The site on this YdcF family protein poses a problem of mixed chemistry. A largely hydrophobic helix presents leucine, isoleucine and tyrosine side chains alongside a glutamate and a histidine, while the nearby N-terminal segment offers backbone groups for hydrogen bonding. A binder has to cover the greasy surface while accommodating these polar neighbours.

Target sequence: MTYPSVLLIKNLEEKYPVVPIESQQWRQTQAIVVLACNYFEDDQLPFVSRWPNCSMQRNLQAALMYREHPMPIFLAGDILGSNDKNSQASHNKYFFEQMGVDSTDIHIIPKGVNTETEVDALASILNGRHISLVTSASHLPRAVFYFEEKHIQVLPIPVEHFSRINVMPVVGLPNAASLYRSERAIHEYLGLIYQRYIR

Starting design, an 83-residue minibinder: SRERIQAIRRVAENYARQFRELVERAGARLFAEIEDRGNRVILRLRVVKPNGDTVLIEVTQYDQGDSFSFTMSIRLRPGRHHH

Modelled complex:
């Protein structure tokens, strides 16, 4: 089966509806889980420049949810380095502390080099909690699969939508955003094929 | 343009490398080919599972001048089993 990219990206992002911050759905869960995306390890950069867009949108959404209704925040993620003090989990903890989240509400496990191992690590510390899962809208189908395989009840919280804002070309010039969207979608669909047919 | 095609070819090479890591962790084997076709780059991925089942994936990335787009296809082939 062959599918055009615009439909594929939209299909990923529309699987789970937007959950407003004021809704009772997410406030009835027992924890917020934020999946790692990326971090720029350079303490010479301003604070906000150390998190690329995917990390910023995920982390900021969760910080706003916490401010509205405090509950535990769970973070996982290792970095591709030799220093365990520089895990994605520990850097994201620092983000939440700077946003005013009580450190006793932040729970980290500095493990996970991909979504599957990140979920494995999180499952070991979630203690059966029903979770609000904050990650990119395009990533939720793959991420939810791994949590459900661990029998963890998940409310998906999509952020970082690419397909909802003016999908028409702006100008006839080459568009780096369209390349980035294609790369994100290809990555996610290869991951879904792996989960279903190869794993 | 040639430069734009080279960029999406490098993207395809990265996908093949990353996907190989996943496939091999699952105990399967990956055979990957990349073909340049003027305005597009075709990535062909053939995954052979330990039981002989095969997953064929084709990702075509297009340079459309004003944008980049892609298509994907998948085919599943059962392995031969003697029982």
């Amino acid at each position: 089966m062959t599918y055009p990219s615009v439909l594929l990206i939209k299909n990923l992002e529309e699987k789970y509806p937007v959950v407003p911050i004021e809704s009772q759905q997410w406030r009835q869960t027992q924890a917020i889980v934020v999946l790692a995306c990326n971090y720029f390890e350079d303490d010479q950069l301003p604070f906000v420049s150390r998190w690329p867009n995917c990390s910023m949108q995920r982390n900021l959404q969760a910080a706003l949810m916490y401010r509205e209704h405090p509950m535990p925040i769970f973070l996982a993620g290792d970095i591709l380095g030799s220093n365990d003090k520089n895990s994605q989990a520990s850097h994201n903890k620092y983000f939440f502390e700077q946003m005013g989240v009580d450190s006793t509400d932040i729970h980290i496990i500095p493990k996970g080099v991909n979504t599957e191992t990140e979920v494995d690590a999180l499952a070991s510390i979630l203690n059966g909690r029903h979770i609000s899962l904050v990650t990119s809208a395009s990533h939720l189908p793959r991420a939810v699969f791994y949590f459900e395989e661990k029998h963890i009840q998940v409310l998906p919280i999509p952020v970082e939508h690419f397909s909802r804002i003016n999908v028409m070309p702006v100008v006839g010039l080459p568009n780096a955003a369209s390349l980035y969207r294609s790369e994100r979608a290809i990555h996610e669909y290869l991951g879904l094929i792996y989960q279903r047919y190869i794993r | 343009s040639r430069e734009r095609i080279q960029a999406i070819r490098r993207v395809a090479e990265n996908y093949a490398r990353q996907f190989r890591e996943l496939v091999e962790r699952a105990g399967a084997r990956l055979f990957a080919e990349i073909e340049d076709r003027g305005n597009r780059v075709i990535l062909r991925l053939r995954v052979v599972k330990p039981n002989g089942d095969t997953v064929l994936i084709e990702v075509t990335q297009y340079d459309q001048g004003d944008s980049f787009s892609f298509t994907m296809s998948i085919r599943l082939r059962p392995g031969r089993h003697h029982h």

All structures and outcomes here are computed predictions, plausible but untested by experiment. The binder initially meets the target's E183 to I198 stretch with its first helix and its sheet, and the fourth strand also reaches the target's N-terminus.

The first trial, M72G, gives a seemingly weaker binder when modelled with the target. Binder M72, on the fourth strand, lies against target Y189 and L190, whereas glycine makes no lasting contact. The mutation probably leaves hydrophobic surface uncovered and may also loosen the strand.

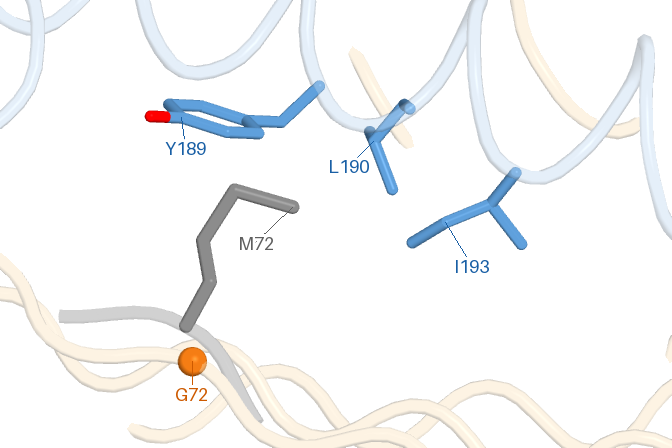
M72G beside target Y189, L190 and I193, with the old side chain in gray, the new in orange and target residues in blue. Throughout, dashed lines are the polar contacts of just the one model drawn; only those that persist from model to model count as bonds in the text.

Next the starting binder is changed by R4E/F68V, and binding is predicted to suffer. Binder position 4, on the first helix, loses target P174. On the fourth strand, V68 retains the backbone hydrogen bond to target S178 and the contact with L179. Either mutation could be responsible.

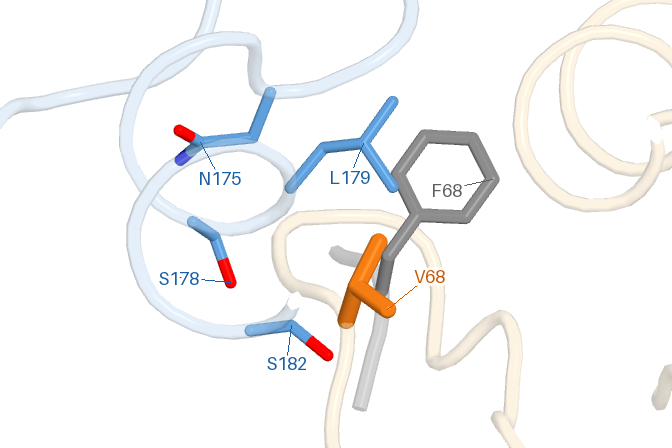
F68V near target S178, L179 and S182.

The M72S form is expected to grip the target less tightly than the starting design. Like glycine, serine fails to engage target Y189 and L190. Since it lacks glycine's unusual flexibility, missing hydrophobic bulk is the likelier common cause.

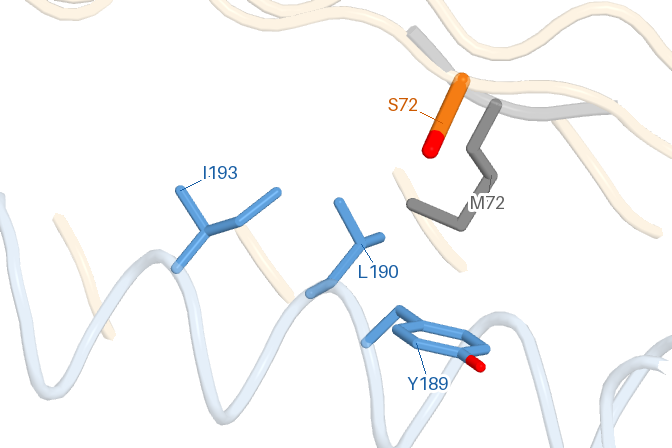
M72S facing target Y189, L190 and I193.

Y15N may make the binder more potent than the starting design, according to the prediction. On the first helix, asparagine keeps tyrosine's hydrogen bond to the backbone of target E183 and its contact with I186, but gives up H187 and L190. Binder N14 and Q18 now hydrogen-bond to target E183 and H187, respectively, so removing the ring plausibly lets these neighbours reach polar partners. This becomes the best design so far.

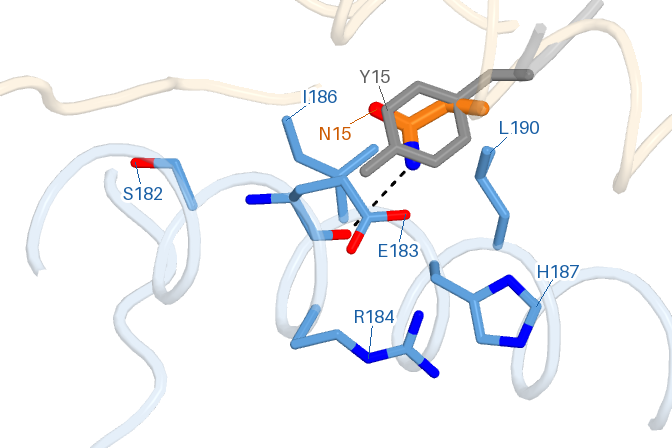
Y15N among target E183, I186, H187 and L190.

With S67D/R75E, the binder likely ranks alongside the best design so far. On the fourth strand, D67 forms a salt bridge with target R181 and hydrogen bonds with target S5 and V6. However, binder positions 75 and 68 lose their hydrogen bonds to target T2 and S178. Gains and losses may cancel, and the pair is not kept.

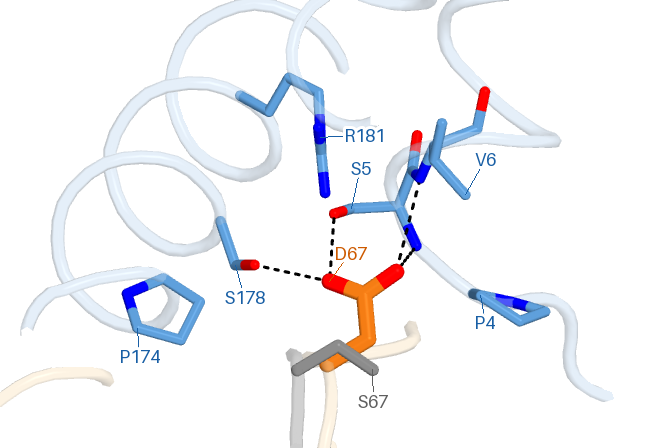
S67D with target P4, S5, V6 and R181.

There is reason to expect that R4F/R75M makes binding neither stronger nor weaker. Binder F4 rests on target P174, which arginine only grazed, while M75 trades a hydrogen bond to target T2 for a faint contact with target M1. Neither mutation is retained.

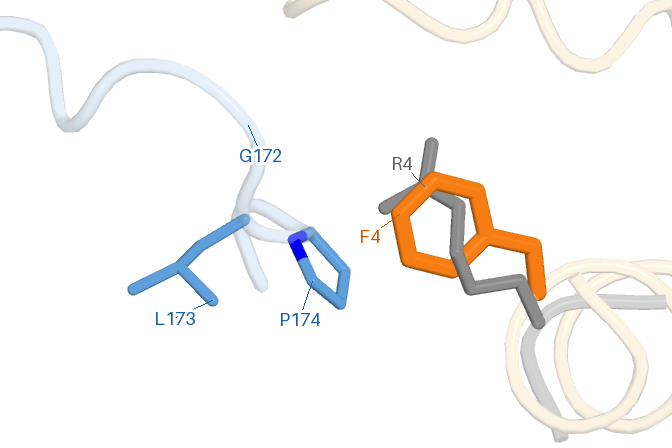
R4F beside target G172, L173 and P174.

The Q64D/I74R variant, modelled in the complex, appears to be a stronger binder. Binder D64, in a loop, only skims target G172 to P174, and position 74 on the fourth strand moves from target I193 to Y197. The whole pose shifts: binder F68 leaves target S178 and L179, binder D66 pairs its backbone with target S5, and binder Y62 meets target T2. The gain may come from this new seating, though neither mutation can be credited alone. Both join Y15N in the best design so far.

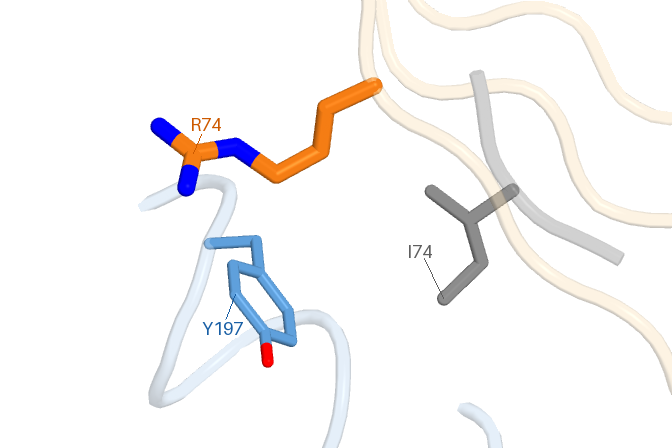
I74R beside target Y197, with the old binder laid onto the new pose.

The binder is then changed by M72I, with no net effect on computed binding. In the shifted pose, binder M72 lies against target I193 and Y197. Isoleucine keeps only I193, while binder V55 picks up target I198, perhaps compensating. Methionine stays.

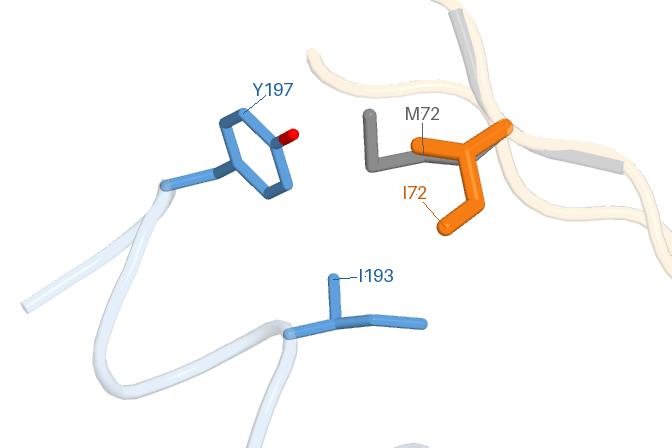
M72I next to target I193 and Y197.

The V23W/F68M form is predicted to hold the target far less tightly than the best design so far. Binder M68 preserves the backbone pairing with target Y3 and the contacts with S5 and L8, adding I186. On the first helix, W23 leans on target Y194, but binder N15, Q18 and F19 lose their respective contacts with target E183, H187 and I198. Tryptophan may be levering the helix away, although the trial does not isolate it.

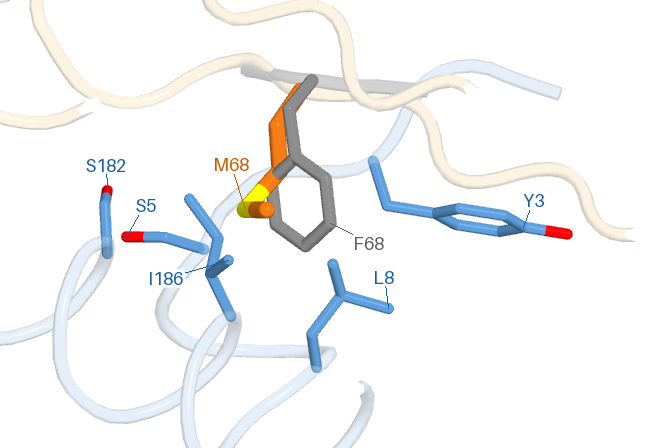
F68M among target Y3, S5, L8 and I186.

F68E may leave the binder less potent, going by the model. Glutamate still touches target L8 and gains a hydrogen bond to S182, but the backbone pairing with target Y3 disappears. A charge beside leucine is probably costly to bury and may pull the strand out of alignment.

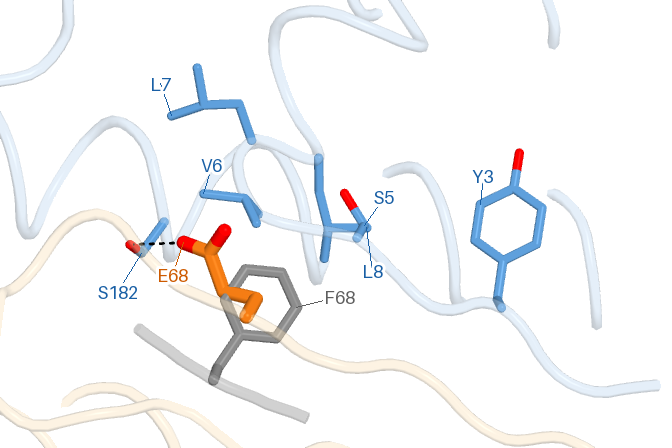
F68E near target Y3, S5, L8 and S182.

With M72F, predicted binding is level with the best design so far. The ring covers target I193 and Y197 just as methionine does, suggesting that this patch accepts an aromatic group without rewarding it. The mutation is set aside.

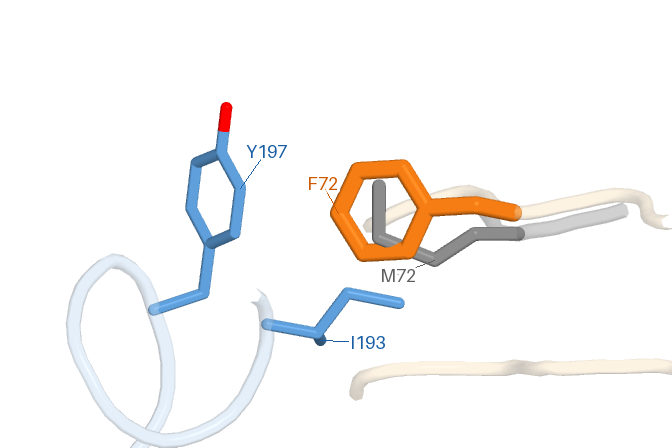
M72F against target I193 and Y197.

N15Q/R74V can be expected to weaken binding. Binder Q15 hydrogen-bonds to target E183, though no longer to its backbone, and V74 touches target I193 and Y197. The pose shifts, returning binder F68 to target S178 and breaking the bonds from binder N14 to target E183 and from the backbone of binder D66 to target S5. Contacts from both earlier gains are thus undone, and either mutation could be the cause.

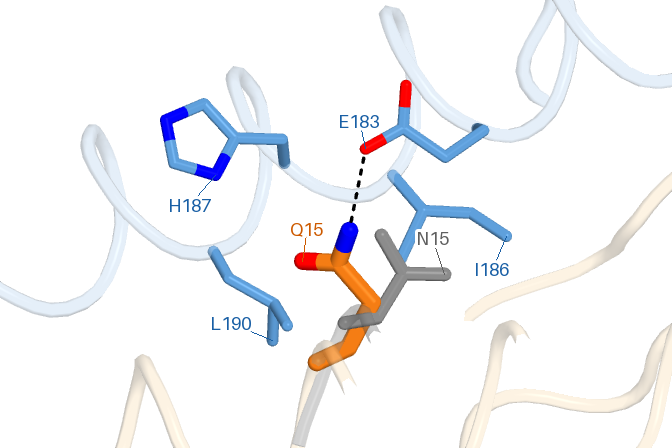
N15Q with target E183, I186, H187 and L190.

Modelled with the target, the K49F variant seems a weaker binder. On the second strand, K49 hydrogen-bonds to the backbone of target Y197 and lies along I198. Phenylalanine keeps only the nonpolar contact, and binder F68 also loses its pairing with target Y3. Lysine probably suits this spot because helix ends expose carbonyls that need a donor.

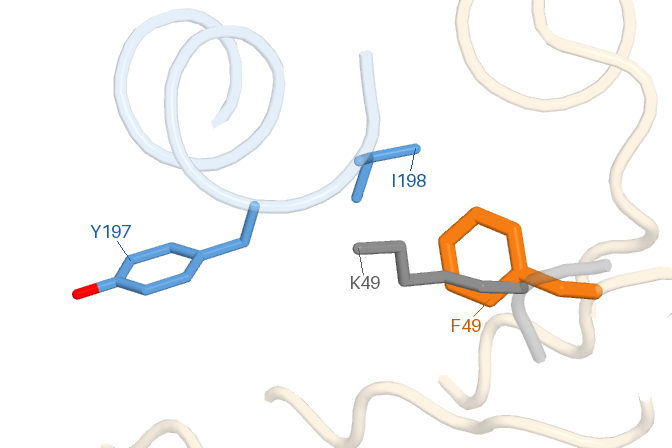
K49F beside target Y197 and I198.

Changing the binder by M72L brings no net change in predicted binding. Leucine holds target Y197 but not I193, and binder V55 gains target I198. The exact shape of the hydrophobic side chain seems to matter little, and methionine remains.

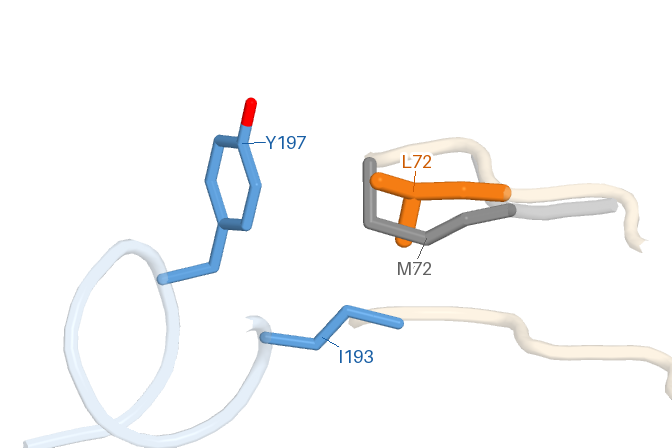
M72L facing target I193 and Y197.

The L22V form is computed to grip the target about as tightly as the best design so far. Both side chains reach target Y194 from the first helix, so leucine's extra carbon appears dispensable. The mutation is not carried forward.

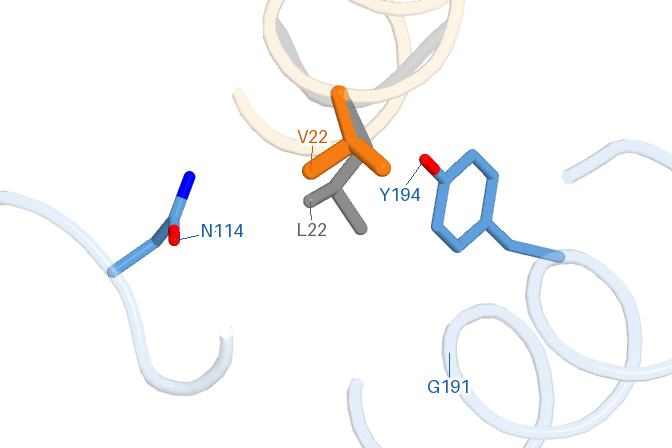
L22V near target N114, G191 and Y194.

F68T may leave the binder equally potent, as modelled, and is not adopted. Threonine keeps the backbone pairing with target Y3 and the contact with L8, exchanging S5 for I186. Set beside F68E, this suggests that the ring matters less here than an uncharged residue that keeps the strand paired.

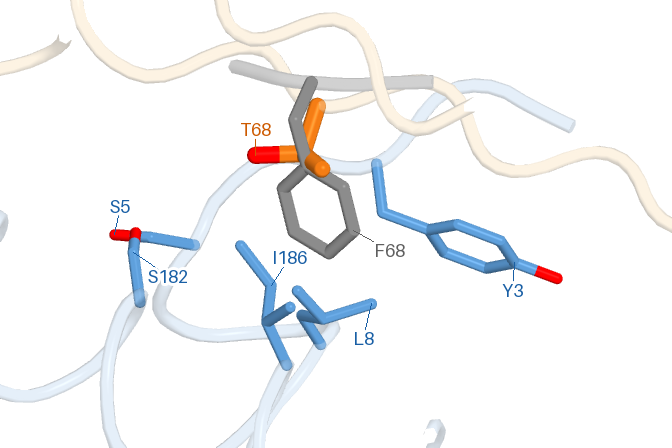
F68T among target Y3, S5, L8 and I186.

With A26W, the binder likely ranks below the best design so far in predicted binding. Binder A26, on the first helix, sits against target Y194, whereas tryptophan reaches to target T117 instead. The large ring probably cannot fit where the methyl group does.

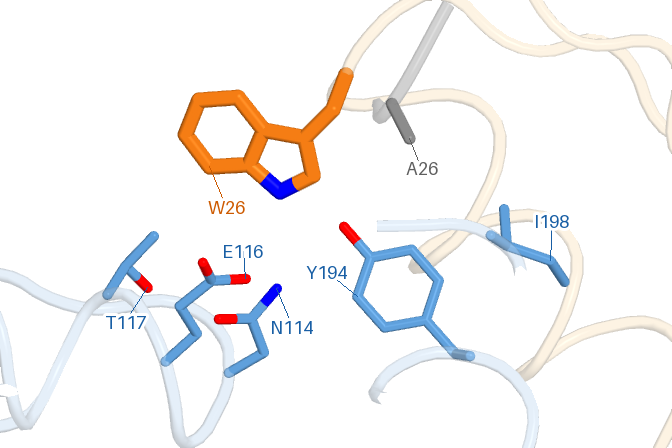
A26W with target T117, Y194 and I198.

The best design overall is Y15N/Q64D/I74R. It is predicted to bind far better than the starting design, and its interface is modelled with confidence.

Final sequence: SRERIQAIRRVAENNARQFRELVERAGARLFAEIEDRGNRVILRLRVVKPNGDTVLIEVTQYDDGDSFSFTMSRRLRPGRHHH

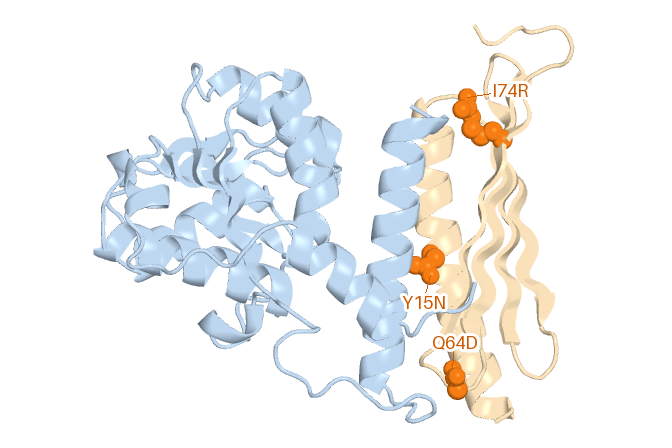
The final complex, with the target in pale blue, the binder in pale orange and side chains that differ from the start as orange spheres.

The predictions favor a hydrophobic cover over the target helix from I186 to I198, supplied by binder F19, L22 and A26 on the first helix and L45, V47, I57, V59, F70 and M72 on the sheet. Position 72 appears to want a sizeable nonpolar side chain: methionine, isoleucine, leucine and phenylalanine are comparable in the later pose, while glycine and serine fall short in the original one. Position 22 accepts leucine or valine.

Around that cover, they favor well-placed hydrogen bonds: binder N14 and N15 at target E183, binder Q18 at target H187, and binder K49 at the backbone of target Y197. Binder D64 and R74 are best kept together, since they come with the pose in which binder positions 66 and 68 pair with the target's N-terminal backbone. Phenylalanine or threonine serves at 68. The predictions argue against glutamate there, against removing the donor at 49, and against tryptophan at 26 and possibly 23.